# Editing a nanobody against an ABC transporter ATPase

A glutamate projects from a helix of the target, an ABC transporter ATPase from Flavobacteriaceae, and meets all three binding loops (CDRs) of a 122-residue nanobody. The structures and binding effects described here are computed rather than measured, and may be mistaken.

Target sequence: MFTQYKELPNESRVWVYQADREFTQEEIEHVSAKALLFIENWTRHGDDLKGSFTIKYNQFLVLAVDEGFNNVSGCSIDASVRFVQELEKELQVDLMDKMNVSFKDGENINIVKLTDFQKFAKDKKITSETIVFNNMVATKADFETIWEVPASKSWHKRFLV

Starting binder: DVQLVESGGGLVQPGGSLRLSCAASGFTISNYMTGWFRQAPGKEREFIGAITIIGGSTFYAVSVKGRFTISRDNSKNTLYLQMNSLRPEDTAVYYCAAFPVRPGSDPSIEYWGQGTLVTVSS

Folding the sequences together gives this model.
Amino acid sequence: MFTQYKELPNESRVWVYQADREFTQEEIEHVSAKALLFIENWTRHGDDLKGSFTIKYNQFLVLAVDEGFNNVSGCSIDASVRFVQELEKELQVDLMDKMNVSFKDGENINIVKLTDFQKFAKDKKITSETIVFNNMVATKADFETIWEVPASKSWHKRFLV
Amino acid sequence: DVQLVESGGGLVQPGGSLRLSCAASGFTISNYMTGWFRQAPGKEREFIGAITIIGGSTFYAVSVKGRFTISRDNSKNTLYLQMNSLRPEDTAVYYCAAFPVRPGSDPSIEYWGQGTLVTVSS
């Protein structure tokens, strides 16, 4: 059951999927339509989940569920992973590689492998003030407040020199 | 002033057909991903399908796929829903909607129509 993202409670559960490239406008439309259809049919034990999605910077797909309405199950989560894997195949894009690390460089979002991120931090190209994306946030409240933050405010700080 | 106005709703027998129109004013419909929702009595509003800006690709909910067809006439600034093989469970208020296709947005419905009632009954 789809609802608008802004109408979800702050305690809603979220999953952030970072693409390895920016989506095109046509791909944003495709993802949005497919996500709407997935969420309309998303269930736990045959009962509807109440959910939404959002897309940030044409690059981050966020799935969200109001668990106050109905809780997710292992099967519900597996269904969402299959949905994301279907998108990866259709768009020829990686959405699930946790070794991809994004950060802001001016107005641009750069994506590098974790090893290169560490190298950039050592070379002081990435500093405590560099904006990074904590894709590990699990609630809408945390997504709204601690997802896009300076590296010093995220797990990324362990690589700062 | 921005409006979406649905028309063409009414009473139809099971197995019948109906065509809904959604006329846009105050904005250009071809600049938006547009689609249809419906709300049956006592139920939540459900997404039933959309048409894209680029390429005019269509997407349908399983409940209507093969029976409903979405189309757009850009010269008339109008979205259409052709409904065939109608069933009593298709009884609902039908809304057209326009989605912004902008970076950093959730799938916020920017514009809604007022709705048109479709009743499928003997």
């Amino acid at each position: 059951m789809f609802t608008q993202y802004k109408e979800l409670p702050n305690e809603s559960r979220v999953w952030v999927y970072q693409a390895d490239r920016e989506f095109t406008q046509e791909e944003i439309e495709h993802v949005s339509a497919k996500a709407l259809l997935f969420i309309e049919n998303w269930t736990r034990h045959g009962d509807d989940l109440k959910g939404s999605f959002t897309i940030k910077y044409n690059q981050f797909l966020v799935l969200a569920v109001d668990e106050g309405f109905n809780n997710v199950s292992g099967c519900s989560i597996d269904a969402s992973v299959r949905f994301v894997q279907e998108l990866e195949k259709e768009l020829q894009v990686d959405l699930m590689d946790k070794m991809n690390v994004s950060f802001k460089d001016g107005e641009n979002i750069n994506i590098v492998k974790l090893t290169d991120f560490q190298k950039f931090a050592k070379d002081k190209k990435i500093t405590s003030e560099t904006i990074v994306f904590n894709n590990m946030v699990a609630t809408k409240a945390d997504f709204e407040t601690i997802w896009e933050v300076p590296a010093s405010k995220s797990w990324h700080k362990r690589f700062l020199v | 002033d921005v409006q979406l106005v649905e028309s063409g709703g009414g009473l139809v027998q099971p197995g019948g057909s109906l065509r809904l129109s959604c006329a846009a004013s105050g904005f250009t419909i071809s600049n938006y991903m547009t689609g249809w929702f419906r709300q049956a009595p006592g139920k939540e509003r459900e997404f039933i399908g959309a048409i894209t800006i680029i390429g005019g690709s269509t997407f349908y909910a399983v409940s209507v796929k093969g029976r409903f067809t979405i189309s757009r006439d850009n010269s008339k600034n109008t979205l259409y829903l052709q409904m065939n093989s109608l069933r009593p469970e298709d009884t609902a208020v039908y809304y057209c909607a326009a989605f912004p296709v902008r970076p950093g947005s959730d799938p916020s419905i920017e514009y809604w129509g007022q709705g048109t009632l479709v009743t499928v009954s003997s």

That glutamate is target Glu29. Numbering runs sequentially along each chain and follows no antibody scheme. Every edit is in the binder, and each variant is built on the running best and compared with it.

## 1. I109T

Binder Ile109, in CDR3, makes a backbone hydrogen bond to target Gln4. What happens to binding with I109T?

Predicted binding decreases, so Ile109 stays. Threonine keeps no lasting contact with the target. The larger, nonpolar isoleucine may help hold the backbone where it can reach Gln4.

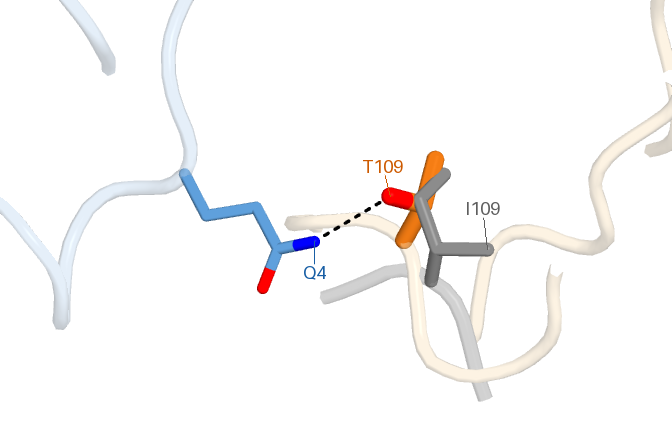
I109T beside target Gln4, with the old side chain gray, the new one orange and the target blue. These views use one predicted model apiece and draw its polar contacts as dashes; the text follows the consensus of the predictions, so the two can differ.

## 2. D106Q and I109N

In CDR3, Asp106 rests against target Tyr5 while Ile109 bonds to target Gln4. Does D106Q with I109N bind more poorly than the running best, as a colleague thinks?

Yes, binding is predicted to weaken, and both edits are dropped. Gln106 has no stable partner, and Asn109 only grazes target Lys6. Elsewhere, the binder gains contacts with target Phe2 and Gln4 and loses some with Glu29 and Phe53. Removing isoleucine may again be costly, but the two edits are not separated here.

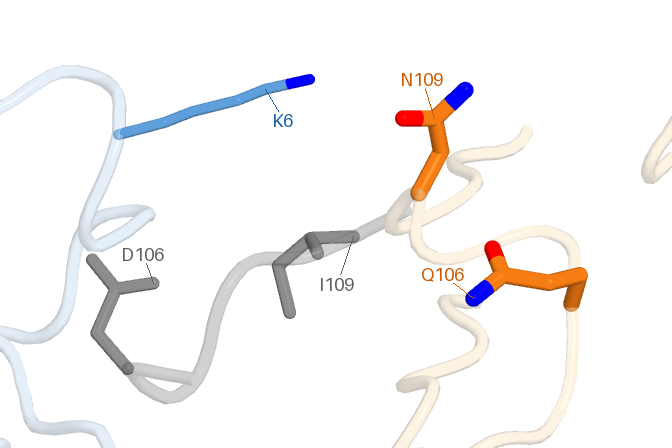
D106Q and I109N near target Lys6, with the old binder laid onto the new pose.

## 3. S57R

Binder Ser57, in CDR2, has no steady hold on the target. Does S57R do anything to binding?

Yes, it strengthens predicted binding and becomes the running best. Arg57 hydrogen-bonds to target His30, and binder Phe37 now meets target Phe2. Arginine's longer reach plausibly allows the new bond, though that need not be the cause of the gain.

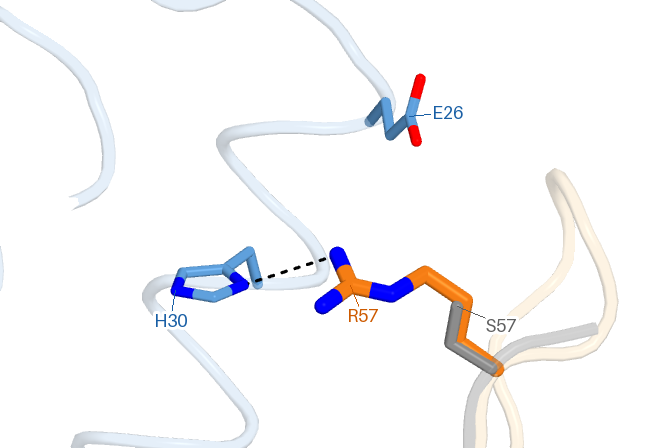
S57R with target Glu26 and His30.

## 4. T34M and P103L

Thr34 in CDR1 has no stable target contact, and Pro103 in CDR3 only brushes target Gln25 and Asn58. Are T34M and P103L tolerated without loss of affinity?

Yes, and predicted affinity even improves, so both are carried forward. Leu103 lies against Gln25 and Asn58 and makes a backbone hydrogen bond to Gln25. Met34 gains no target partner, and binder Phe37 leaves target Phe2. Replacing proline frees a backbone NH and relaxes the loop, which may explain the bond, but neither edit can take sole credit.

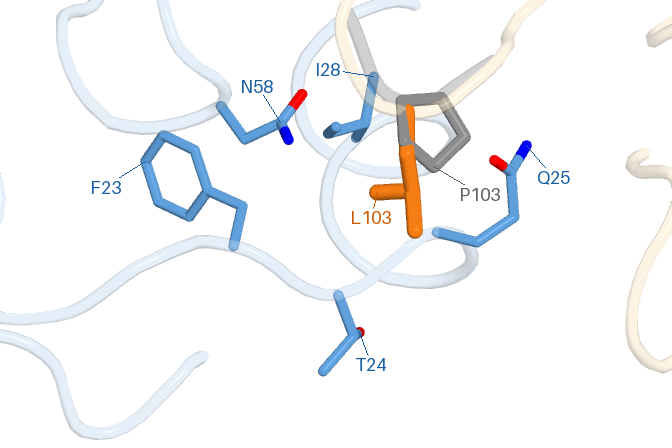
P103L among target Phe23, Thr24, Gln25, Ile28 and Asn58.

## 5. P100N

Pro100 in CDR3 makes no lasting target contact. What happens to binding if P100N is introduced?

Computed binding increases, giving a new running best. Asn100 does not engage the target either. Binder Met33 gains contact with target Ala33, while binder Val101 loses target Ile28. These shifts do not clearly explain the gain, although a loop freed of proline's constraint may settle more favorably.

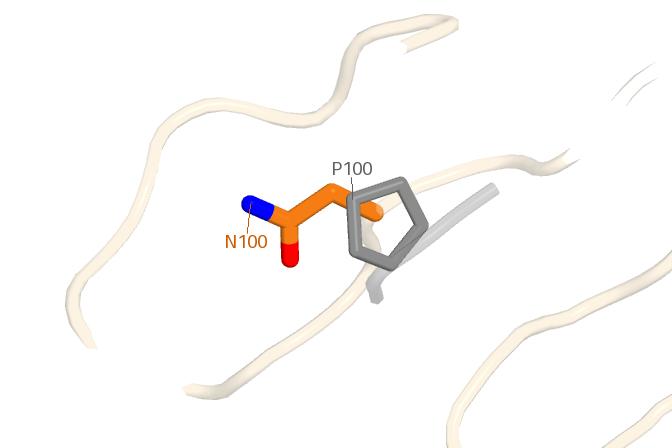
P100N, with no target residue close enough to be drawn.

## 6. R57T

Binder Arg57 hydrogen-bonds to target His30. A colleague expects R57T to weaken binding. Does the prediction agree?

No, predicted binding is comparable, and Arg57 stays. Thr57 has no steady target contact, so the His30 bond appears dispensable. The contacts leave unexplained why arginine improves on serine while threonine matches arginine.

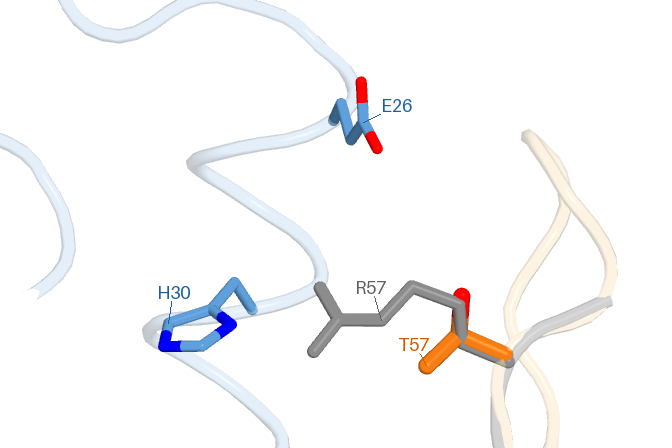
R57T with target Glu26 and His30.

## 7. M34T and L103P

Binder Met34 has no stable target partner, whereas Leu103 touches target Gln25 and Asn58 and has a backbone bond to Gln25. Do M34T and L103P together affect binding?

Yes, they weaken modelled binding and are not kept. Pro103 still touches Gln25 but loses the hydrogen bond and the Asn58 contact. Binder Gly104 also loses its backbone bond to Asn58. This suggests that proline disturbs the loop's backbone, although position 34 has again changed alongside it.

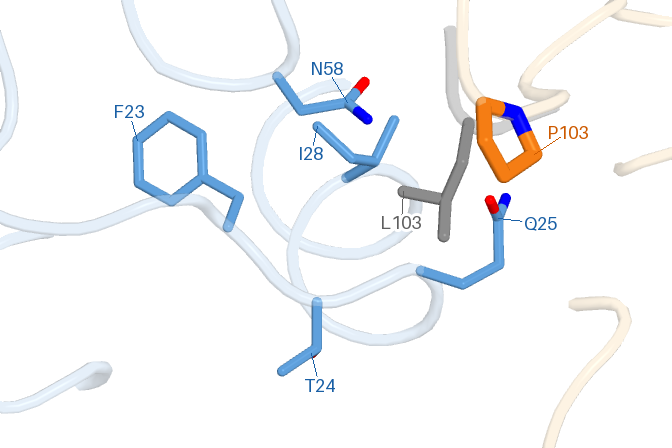
L103P among target Phe23, Thr24, Gln25, Ile28 and Asn58.

## 8. M33H and I53R

Met33 in CDR1 lies against target Glu29 and Ala33. Ile53 in CDR2 also touches Glu29 and makes a backbone hydrogen bond to it. Are M33H and I53R tolerated?

No, predicted affinity falls sharply, and the pair is discarded. His33 keeps only the Ala33 contact. Arg53 retains the backbone bond, forms a salt bridge with Glu29 and reaches target Gln25. Nonpolar packing around Glu29 may be worth more than pairing its charge, since burying polar groups costs them their water. Neither edit is tested alone.

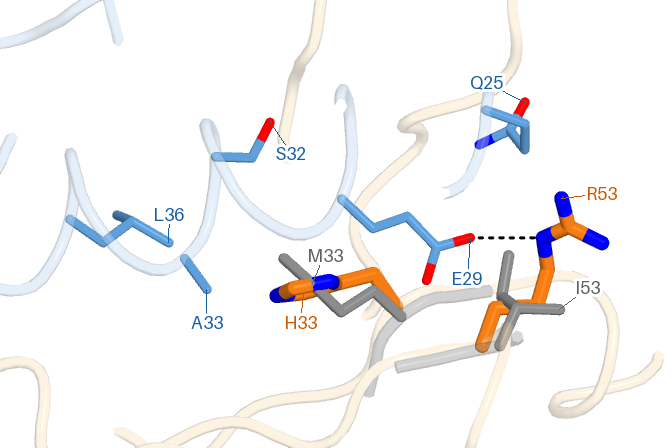
M33H and I53R with target Gln25, Glu29, Ser32, Ala33 and Leu36.

## 9. L103T

Binder Leu103 sits against target Gln25 and Asn58. What does L103T do to binding?

Predicted binding stays put, and leucine remains. Thr103 preserves both contacts and the backbone bond to Gln25, suggesting that a large hydrophobic side chain is unnecessary here.

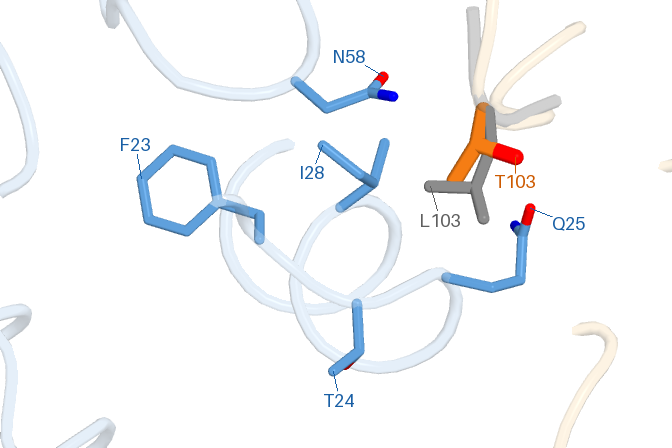
L103T among target Phe23, Thr24, Gln25, Ile28 and Asn58.

## 10. S105M

Ser105 in CDR3 just grazes target Ile55. Does S105M bind more poorly, as a colleague suspects?

No, computed binding is comparable, and the running best stands. Met105 also only grazes Ile55, so its extra nonpolar surface apparently finds little to cover.

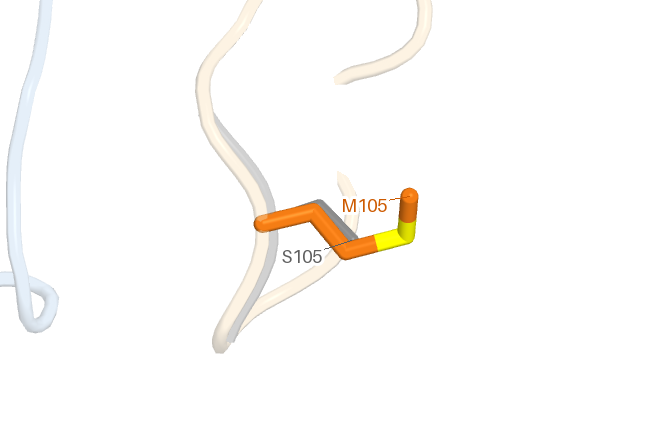
S105M, with no target residue near enough to be drawn.

## 11. D106P

In the running best, binder Asp106 lies against target Lys56 and forms a salt bridge with it. Does D106P change binding at all?

Not really. It is predicted to be neutral and is not adopted. Pro106 only skims target Thr54, Ile55 and Lys56. The salt bridge may add little, as is common where water competes for both charges.

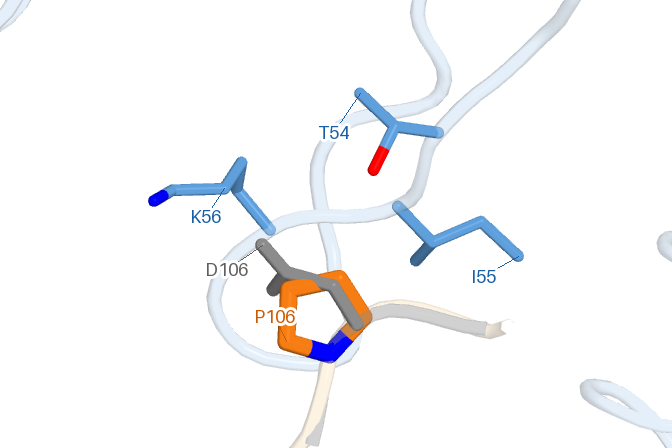
D106P beside target Thr54, Ile55 and Lys56.

## 12. S108E

Ser108 in CDR3 lightly touches target Gln4. Is S108E tolerated without loss of affinity?

Yes, expected affinity is about the same, and serine stays. Glu108 brushes target Gln4 and Lys6 without forming a salt bridge, so its charge probably lies too far out to help.

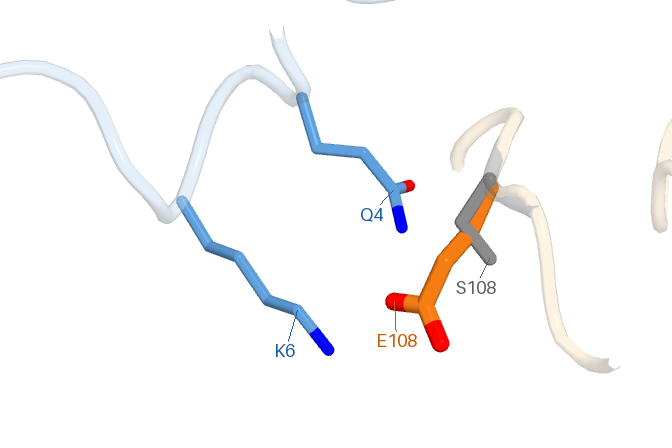
S108E near target Gln4 and Lys6.

## 13. F59W

Phe59 in CDR2 covers His30, Ala33, Lys34 and Leu37 on the target helix. What happens to binding with F59W?

Modelled binding holds level, and phenylalanine is retained. Trp59 trades Leu37 for target Glu29. Meanwhile, binder Met33 loses target Ala33, and binder Ile54 loses target Gln25 and Glu26. The larger ring seems to rearrange the packing without a net benefit.

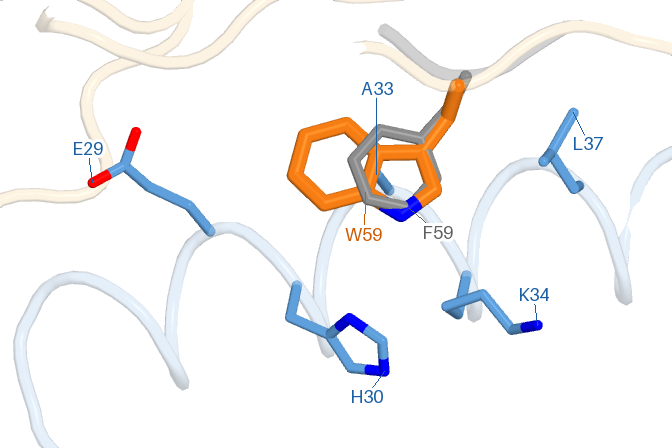
F59W with target Glu29, His30, Ala33, Lys34 and Leu37.

## 14. R57N and L103A

Binder Arg57 bonds to target His30, and binder Leu103 engages target Gln25 and Asn58. A colleague thinks R57N with L103A binds more poorly. Is that so?

No, predicted binding is comparable, and the running best is unchanged. Asn57 merely grazes target Glu26. Ala103 gives up leucine's packing but keeps the backbone bond to Gln25, supporting the idea that the backbone matters most at this position.

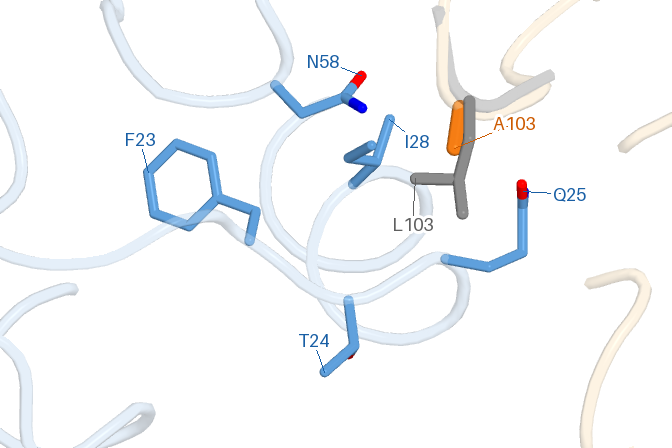
L103A among target Phe23, Thr24, Gln25, Ile28 and Asn58.

## 15. F99Y

Phe99 in CDR3 leans on target Leu36. Does F99Y do anything to binding?

Not really, according to the prediction, so Phe99 stays. Tyr99 keeps Leu36 and also reaches target Phe53. The aromatic ring common to both residues probably supplies the useful contact.

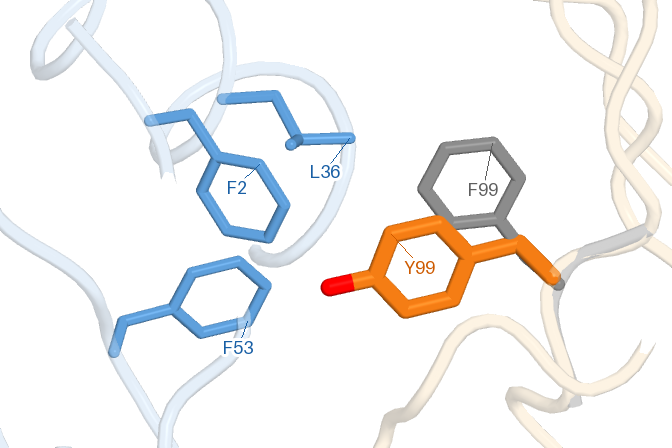
F99Y with target Phe2, Leu36 and Phe53.

## 16. E110D

Glu110 in CDR3 has no persistent target contact. Is E110D tolerated?

Yes, predicted affinity is essentially unchanged, and glutamate remains. Asp110 also lacks a target partner, so shortening the side chain while keeping its charge presumably disturbs little.

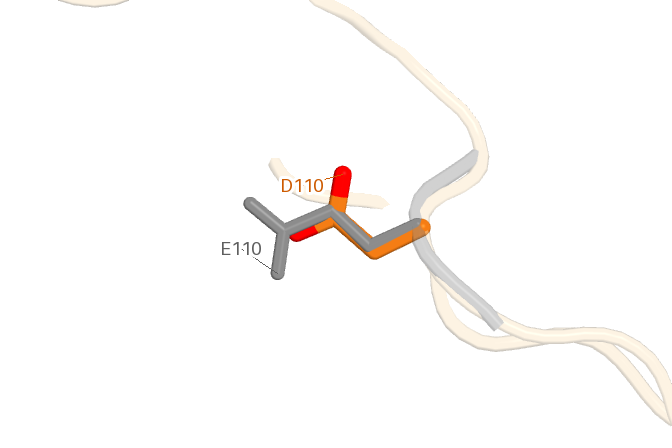
E110D, with no target residue close enough to be shown.

## 17. L103I

Binder Leu103 contacts target Gln25 and Asn58. How does binding respond to L103I?

Computed binding stays put, and leucine is kept. Ile103 holds both contacts and the backbone bond to Gln25, and adds target Thr24. Extra packing here seems to count for little.

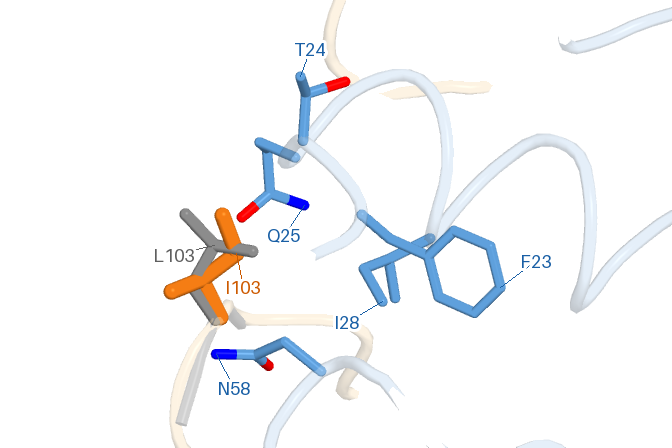
L103I among target Phe23, Thr24, Gln25, Ile28 and Asn58.

## 18. D106L

Binder Asp106 touches target Lys56 and pairs with its charge. Does D106L weaken binding, as a colleague believes?

No, predicted binding is comparable, and aspartate stays. Leu106 rests against Lys56 without a salt bridge, again suggesting that the charge pair is optional.

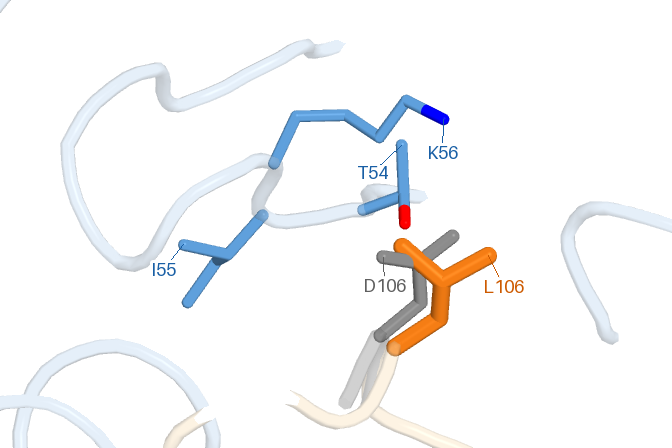
D106L beside target Thr54, Ile55 and Lys56.

## What the target wants from a binder

The overall best is variant 5, which carries T34M, S57R, P100N and P103L and is predicted to bind far better than the start. Its interface is modelled with confidence.

Final binder: DVQLVESGGGLVQPGGSLRLSCAASGFTISNYMMGWFRQAPGKEREFIGAITIIGGRTFYAVSVKGRFTISRDNSKNTLYLQMNSLRPEDTAVYYCAAFNVRLGSDPSIEYWGQGTLVTVSS

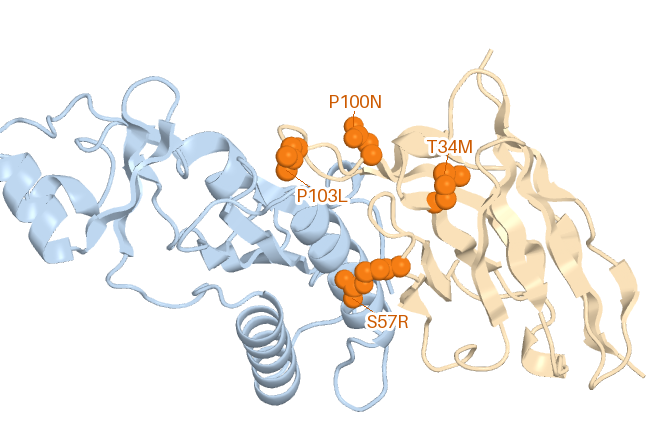
The final complex, with the target pale blue, the binder pale orange and the side chains that differ from the start as orange spheres.

The predictions favor nonpolar cover along the target helix. Binder Met33 and Ile53 surround target Glu29, helped by Thr52, Ile54 and Val101 of the binder. Aromatic rings at binder positions 47, 59 and 99 cover the stretch from target His30 to Glu40. Tryptophan serves about as well as phenylalanine at 59, as does tyrosine at 99, while framework Phe47 is untested.

In CDR3, the favored designs make backbone hydrogen bonds from positions 101 and 103 to target Gln25, from 104 to target Asn58, and from Ile109 to target Gln4. Leucine, isoleucine, threonine and alanine all support the bond at 103, and asparagine is preferred to proline at 100. In CDR2, arginine at 57 improves on serine, though threonine does about as well. Binder positions 105, 106, 108 and 110 accept the single edits tried, with no predicted gain.

The predictions argue against replacing Ile109 with a small polar residue, against combining Pro103 with Thr34, and most strongly against placing His33 and Arg53 together around target Glu29, even though that pair adds a salt bridge.